The binder covered a patch of a C-type lectin domain-containing protein from Pancrustacea, made of one face of a helix and the loops beside it. The helix presented aromatic rings, arginines and a glutamine, while the loops offered a mix of nonpolar side chains and exposed backbone.

Target sequence, possibly one domain of a larger protein: MCKYYTLVYHITILLHNGRANWYRAAQYCRYHGMHLASIASQEENDKLEKHIKDFGLGHEHFWTSGTDQAEEGSFFWMANGRPITFENWNVGEPNNFRYENGEEEHCLELWNRDGKGLKWNDSPCSFETFFVCEVQ

Starting design, a 70-residue minibinder: MSDDEYASLLSFLISALEESDDEEEIDAIRFAMIVLMFYRANNDDDDFSFSDDEKKEAAEALAIIKKKRQ

Modelled complex:
């Protein structure tokens, strides 16, 4: 019970103009003694979304630690090594869209695409956007 | 590095991360994974790369993690 209450205080939005690619975001969280966020339940999802909206950034994209770089189509949380069991994808995601430059979508971001909340999307890990750090 | 070597190494790191309760080791595993995945993706992002020192540090972290868990 108390552990979820502590999680509320470790969400940080950091950076060089607020945006970075997934690898730089992950490294920057580490530099600050944190890591890119994982989302293991609806309760965690709701609290994270509330924090982002309270910061006034509910329309932006946010990196999490989710990735399928170990096996395409199989997302896991890089932060803790656990497979994703709770899911909150935007409809039709992940779609692993292939861009003209050959890039594929392997990193999990939060994005309020359809006005139905900050749901999940896969995106190229090289794209620069906001991100969420958490402690522990 | 071959596809099989990459998959094996990353799987090893993921398992080690899930099993570890040592914050210093967990941080080291995350770092090793970040660097490994970055260079495997073969990104053409001209504005970002890990420094030679960071690459060396990641390789050293990986060696320590392997020694500890073998």
């Amino acid at each position: 019970m108390c552990k979820y209450y502590t999680l509320v205080y470790h969400i940080t939005i950091l950076l060089h103009n607020g945006r970075a690619n997934w690898y730089r975001a992950a490294q920057y969280c580490r530099y600050h003694g944190m890591h890119l966020a994982s989302i293991a339940s609806q309760e965690e999802n709701d609290k994270l979304e509330k924090h982002i909206k309270d910061f006034g950034l509910g329309h932006e994209h946010f990196w999490t630690s989710g990735t399928d770089q170990a096996e395409e189509g199989s997302f896991f949380w890089m932060a803790n090594g656990r497979p994703i069991t709770f899911e909150n994808w935007n409809v039709g995601e992940p779609n692993n869209f292939r861009y003209e430059n050959g890039e594929e979508e392997h990193c999990l971001e939060l994005w309020n695409r359809d006005g139905k909340g900050l749901k999940w999307n896969d995106s190229p890990c090289s794209f620069e956007t906001f991100f969420v750090c958490e402690v522990q | 590095m071959s596809d099989d070597e990459y998959a094996s190494l990353l799987s090893f790191l993921i398992s080690a991360l899930e099993e570890s309760d040592d914050e210093e080791e967990i941080d080291a595993i995350r770092f090793a994974m970040i660097v490994l995945m970055f260079y495997r993706a073969n990104n053409d992002d001209d504005d970002f790369s890990f420094s030679d020192d960071e690459k060396k540090e990641a390789a050293e972290a990986l060696a320590i993690i392997k020694k500890k868990r073998q």

Nothing here was measured: the structures were modelled, and every effect on binding comes from a computed interface score.

In the starting model, binder helix 1 lay across the target loops at A70, F76 and N80 to R82. Helix 2 reached both the loops and the target helix, which was also touched by the binder's loop residues F48 and F50. Both chains have an arginine at position 30, called binder R30 and target R30 below.

## Step 1: A7→Q

With A7→Q in binder helix 1, predicted affinity was essentially unchanged. The alanine had made no steady contact, whereas the longer glutamine hydrogen bonded to the backbone of target A70. Such a bond may gain little over the bonds to water that it replaces. The starting design remained the running best.

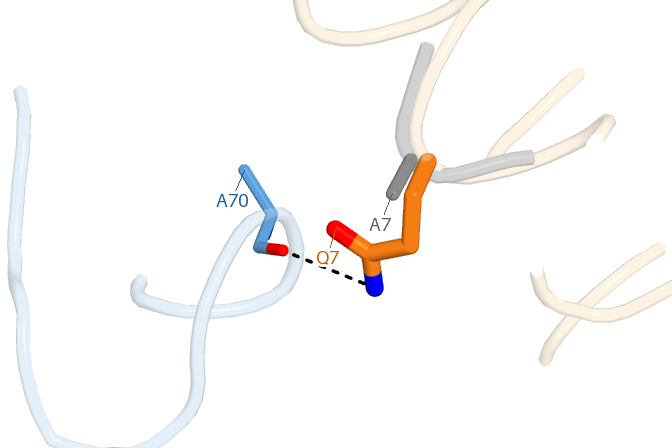
A7→Q beside target A70, with the old side chain in gray, the new one in orange and target residues in blue. The close-ups each come from a single predicted structure, whose polar contacts are dashed; only those that persist from model to model count as bonds in the text.

## Step 2: F38→E

F38→E, in helix 2, was far inferior by the score. The phenylalanine had rested against target Y23, and with glutamate the complex could no longer be modelled reliably. A charged carboxylate is probably a poor replacement for a ring lying against another ring. The substitution was dropped.

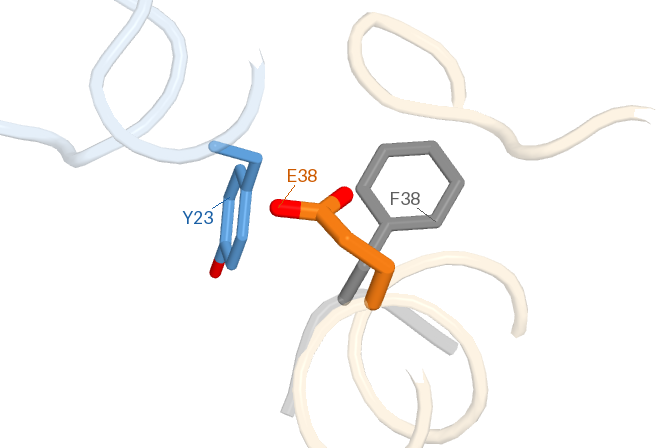
F38→E near target Y23, with the variant overlaid on the earlier pose.

## Step 3: S49→I

The loop substitution S49→I caused a large decrease in predicted affinity and was not kept. The serine had no lasting contact with the target, yet the variant had no dependable placement. Lost contacts at this position could not explain the result.

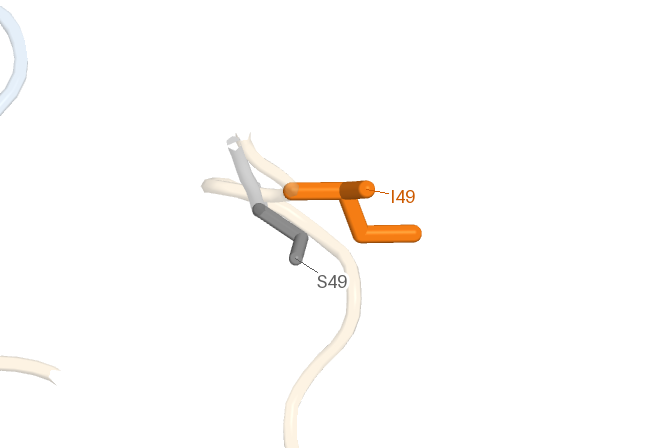
S49→I overlaid on the earlier pose, with no target residue close enough to draw.

## Step 4: R30→K

With R30→K in helix 2, the binder was predicted to bind far more weakly. Its arginine had lain against target H35, M78 and A79 and hydrogen bonded to the A79 backbone. The lysine variant gave only an uncertain model and was discarded. Lysine keeps the positive charge, so the site may depend on arginine's reach and its flat, hydrogen-bonding guanidinium group.

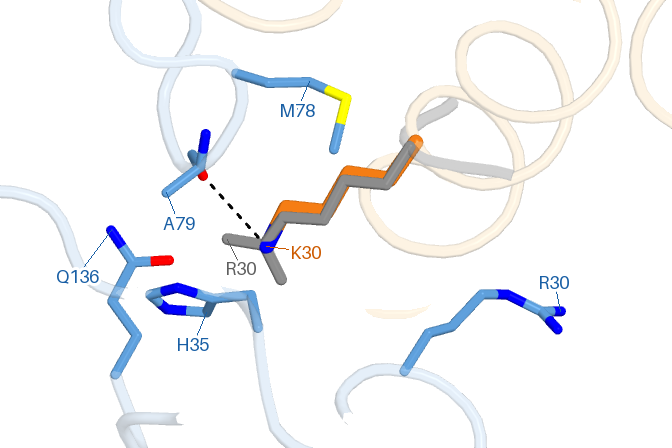
Binder R30→K among target R30, H35, M78, A79 and Q136.

## Step 5: I34→F

Predicted affinity decreased sharply with I34→F. In the middle of helix 2, the isoleucine had fitted among target Y23, A26 and M78. The phenylalanine variant could not be positioned with confidence, plausibly because the rigid ring was too bulky for that space. Isoleucine stayed in the running best.

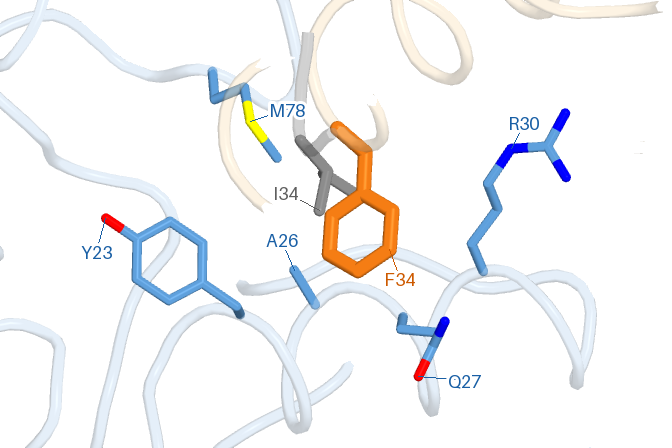
I34→F surrounded by target Y23, A26, Q27, R30 and M78.

## Step 6: F31→L + F38→E

The pair F31→L + F38→E was far inferior by the score and was set aside. It removed rings from helix 2 that had touched target Q27 and R30 (F31) and target Y23 (F38), and no reliable arrangement emerged. Since F38→E alone had done much the same, this step said little about leucine at 31.

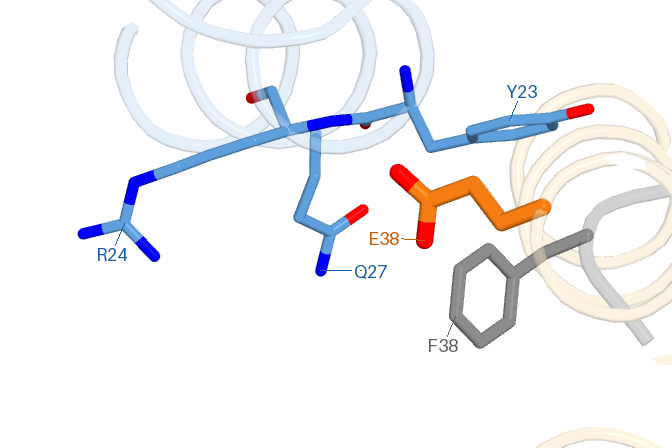
F38→E near target Y23, R24 and Q27, with the variant overlaid on the earlier pose.

## Step 7: D27→N

D27→N, in helix 2, produced a steep decrease in predicted affinity. The aspartate had formed a salt bridge with target R30, and the asparagine variant's position on the target was uncertain. The two side chains are nearly the same size, which pointed to the negative charge as the useful feature. The starting design was retained.

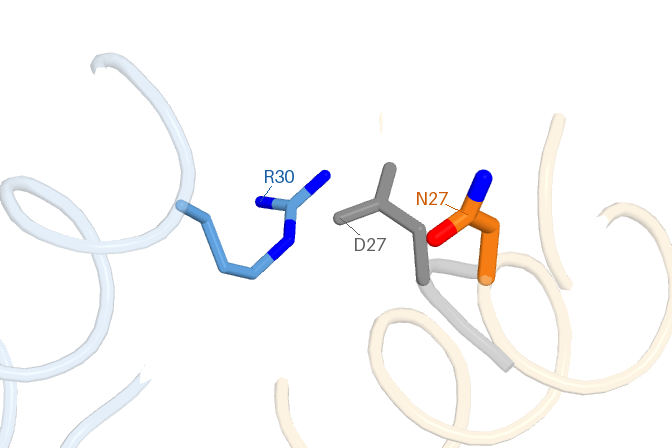
D27→N beside target R30, with the variant overlaid on the earlier pose.

## Step 8: E18→Q + I34→V

The design carrying E18→Q + I34→V was predicted to bind more tightly. In helix 1, E18 had simply leaned on target R82. Q18 touched both G81 and R82, hydrogen bonded to the G81 backbone and made a backbone hydrogen bond with R82. Unlike a carboxylate, its amide can donate to a carbonyl, which may suit this exposed loop.

The smaller V34 kept the isoleucine's contacts with target Y23, A26 and M78, and binder E54 gained a hydrogen bond to target Q27. Neither substitution was tested alone, so the credit could not be divided. Both were carried forward as the new running best.

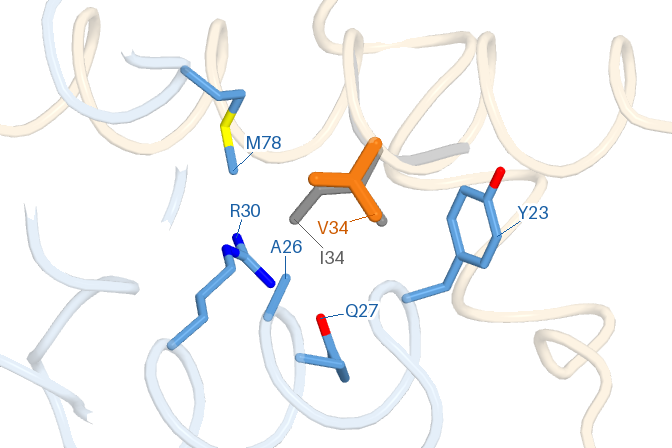
I34→V among target Y23, A26, Q27, R30 and M78.

## Step 9: A7→Q

On this new background, A7→Q left the design about level by the score. The glutamine only grazed target A70, where alanine had made no steady contact. As in step 1, extra reach at this edge of the interface brought no clear benefit, and alanine was kept.

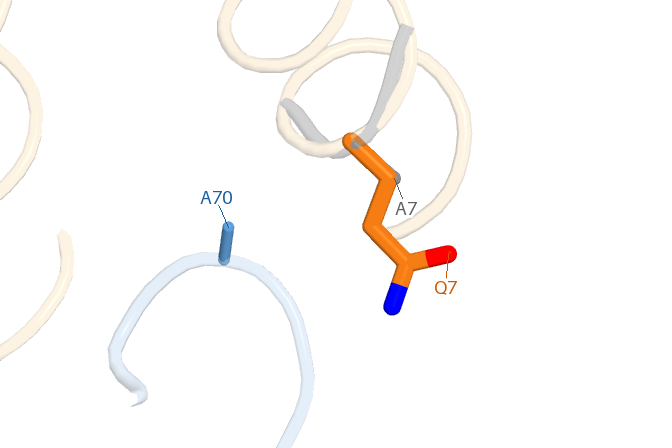
A7→Q next to target A70.

## Step 10: S11→K

Predicted affinity increased with S11→K in helix 1. Neither serine nor lysine held a steady contact with the target, so any effect was presumably indirect. Elsewhere, binder R30 gained a hydrogen bond to target H35 while leaving M78, binder M37 came against M78, and F48 reached target Q27. Binder Y6 lost a hydrogen bond to the target Q69 backbone.

Lysine favors helices more than serine does and adds positive charge to an acidic binder, but the contacts did not establish a cause. This variant became the running best.

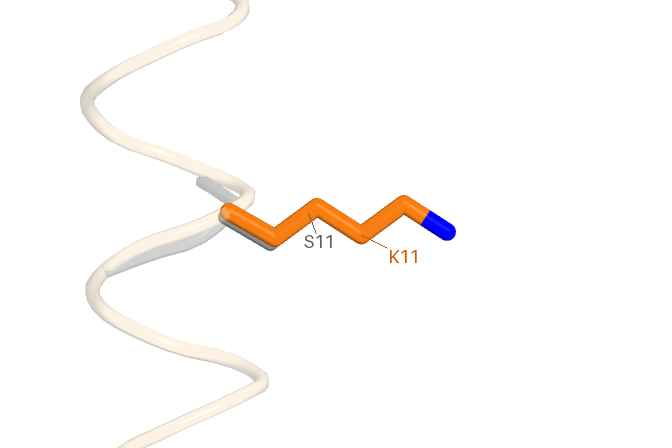
S11→K, with no target residue near enough to be shown.

## Step 11: F38→E

Applied to the updated design, F38→E was predicted to bind much more weakly. The glutamate hardly reached target Y23, where the ring had packed, and the binder shifted on the target. Q18 lost its hold on target R82, and binder R30 lost its hydrogen bond to H35. The ring therefore seemed to help seat distant parts of the interface, and it was retained.

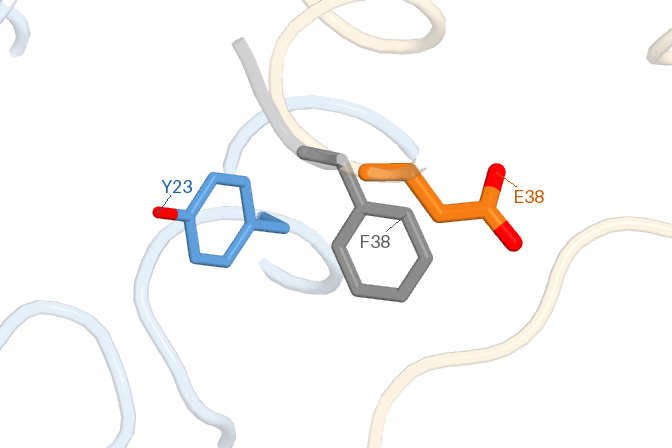
F38→E beside target Y23.

## Step 12: S49→I

This time S49→I made no appreciable difference to predicted affinity. Where serine had been unengaged, isoleucine lay against target R24 and made a backbone hydrogen bond with Q27. Its neighbor F48, however, came away from target Y23, R24 and Q27, so the loop appeared to trade one set of contacts for another. Why the starting design had tolerated this so much less well remained unclear. The running best was unchanged.

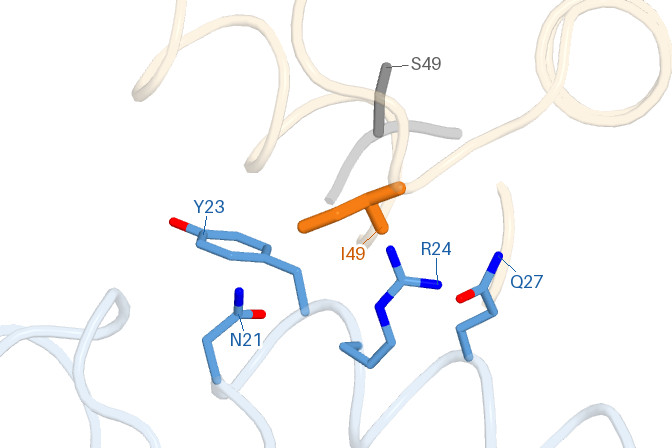
S49→I near target N21, Y23, R24 and Q27.

## Step 13: F31→L + S49→I

Together, F31→L + S49→I were inferior by the score. L31 still touched target R30, as F31 had, and I49 made a backbone hydrogen bond with target R24. Binder Y6 and E54 gained hydrogen bonds to target Q69 and Y31, respectively, but F48 left Y23 and R24, and binder R30 lost its bond to H35.

Because S49→I alone had been neutral here, the leucine or the combination was the likely cause. A flat ring may cover an arginine better than a branched chain does. Neither substitution was kept.

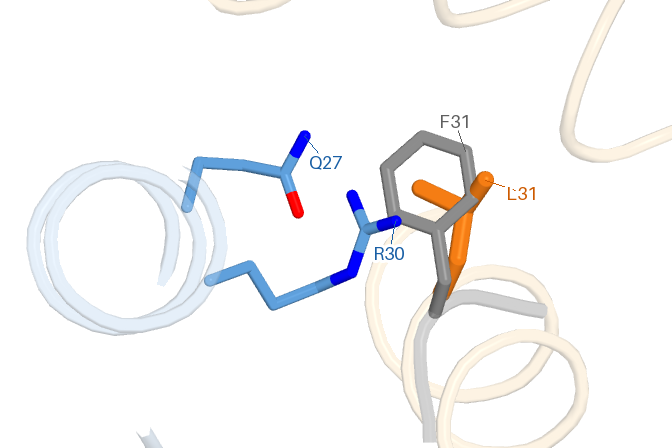
F31→L beside target Q27 and R30.

## Step 14: E57→D

E57→D, in helix 3, decreased predicted affinity and was dropped. The glutamate had formed a salt bridge with target R30, while aspartate made no persistent contact. Binder R30 also lost its hydrogen bond to target H35. The charge was the same, so a side chain one carbon shorter apparently could not span the gap.

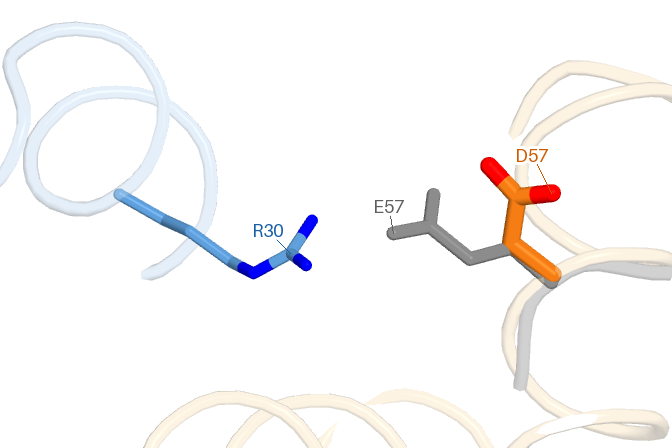
E57→D near target R30.

## Step 15: D3→K + S49→I

The variant with D3→K + S49→I was predicted to bind more weakly. Position 3, early in helix 1, had no steady target contact with either residue. I49 met target R24 and Q27 as in step 12, F48 again lost its packing, and Y6 regained its bond to the target Q69 backbone. Comparison with that step implicated the charge reversal, alone or in combination, although the contacts did not show why. Both substitutions were discarded.

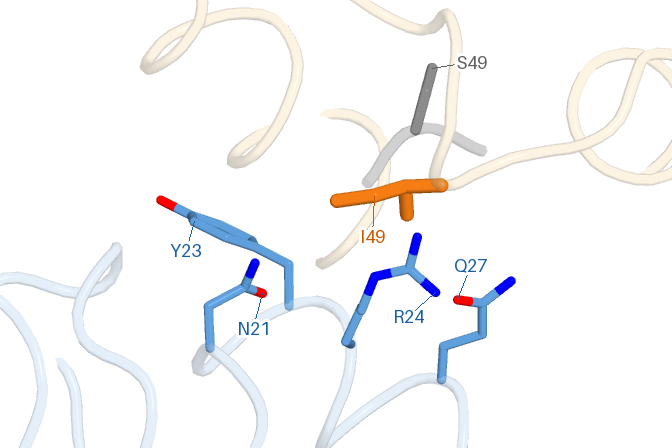
S49→I alongside target N21, Y23, R24 and Q27.

## Step 16: F48→L

The loop substitution F48→L was inferior by the score. Phenylalanine had spread across target Y23, R24 and Q27, but leucine settled on none of them. Binder R30 lost its bond to target H35, while Y6 gained one to the Q69 backbone. Hydrophobicity alone seemed insufficient without the ring's breadth, and F48 stayed.

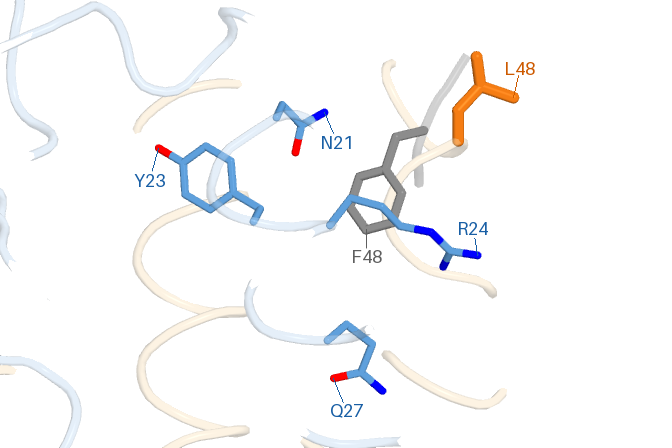
F48→L near target N21, Y23, R24 and Q27.

## Step 17: F38→E + S49→I

With F38→E + S49→I, predicted affinity decreased greatly. E38 did touch target Y23, and the previously unengaged position 49 packed against Y23 and R24, with a backbone hydrogen bond to R24. Despite some gains elsewhere, F48 left target Y23, M37 left M78, and binder R30 lost its bond to H35. The result matched the other F38→E variants, suggesting that merely touching Y23 could not replace aromatic packing. The pair was not adopted.

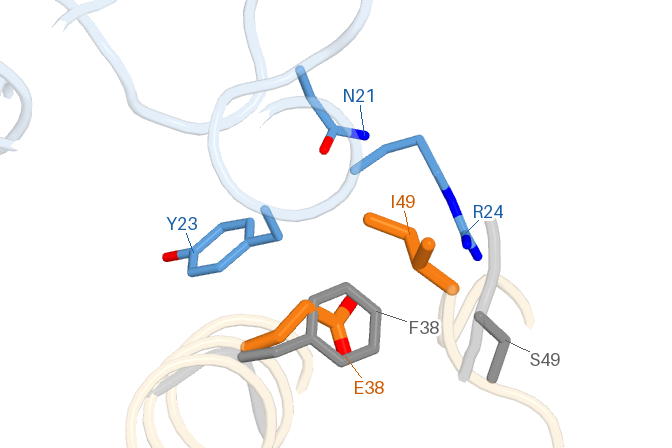
F38→E + S49→I near target N21, Y23 and R24.

## The final design and its interface

The best design overall came from step 10 and carried S11→K + E18→Q + I34→V. It was far superior to the start by the score, and its interface was modelled with confidence.

Final sequence: MSDDEYASLLKFLISALQESDDEEEIDAIRFAMVVLMFYRANNDDDDFSFSDDEKKEAAEALAIIKKKRQ

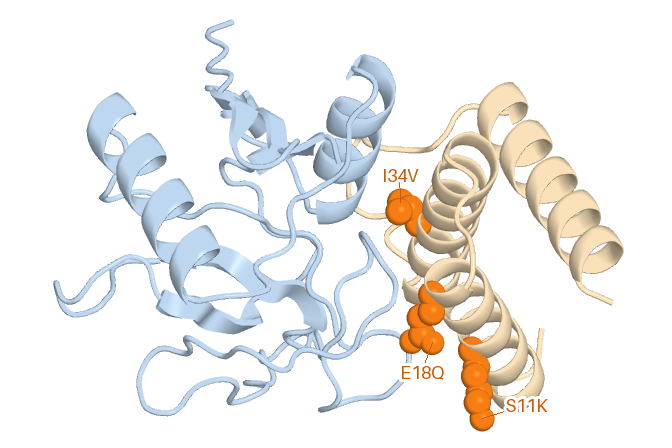
The final complex, with the target in pale blue, the binder in pale orange and the side chains changed from the start as orange spheres.

Along the target helix, the predictions favor aromatic rings at binder 38, against Y23, and at binder 48, across Y23, R24 and Q27. Target R30 appears to want acidic partners of suitable reach, aspartate at 27 and glutamate at 57, with more tentative support for phenylalanine at 31.

Toward the target loops, they favor arginine at binder 30, bonding to H35 and the A79 backbone, and a compact aliphatic residue at 34, beside A26 and M78. Glutamine at 18, facing G81 and R82, was favored in combination with valine at 34, and lysine at 11 helped without a steady contact. Binder L10, I14, L17, M33, M37 and F50 supplied further nonpolar packing but were never varied.

The predictions argue against glutamate at 38, a bulky ring at 34, lysine at 30, leucine at 48, a neutral amide at 27 and a shorter acid at 57. They give no reason to add glutamine at 7 or isoleucine at 49, where new contacts brought no computed gain.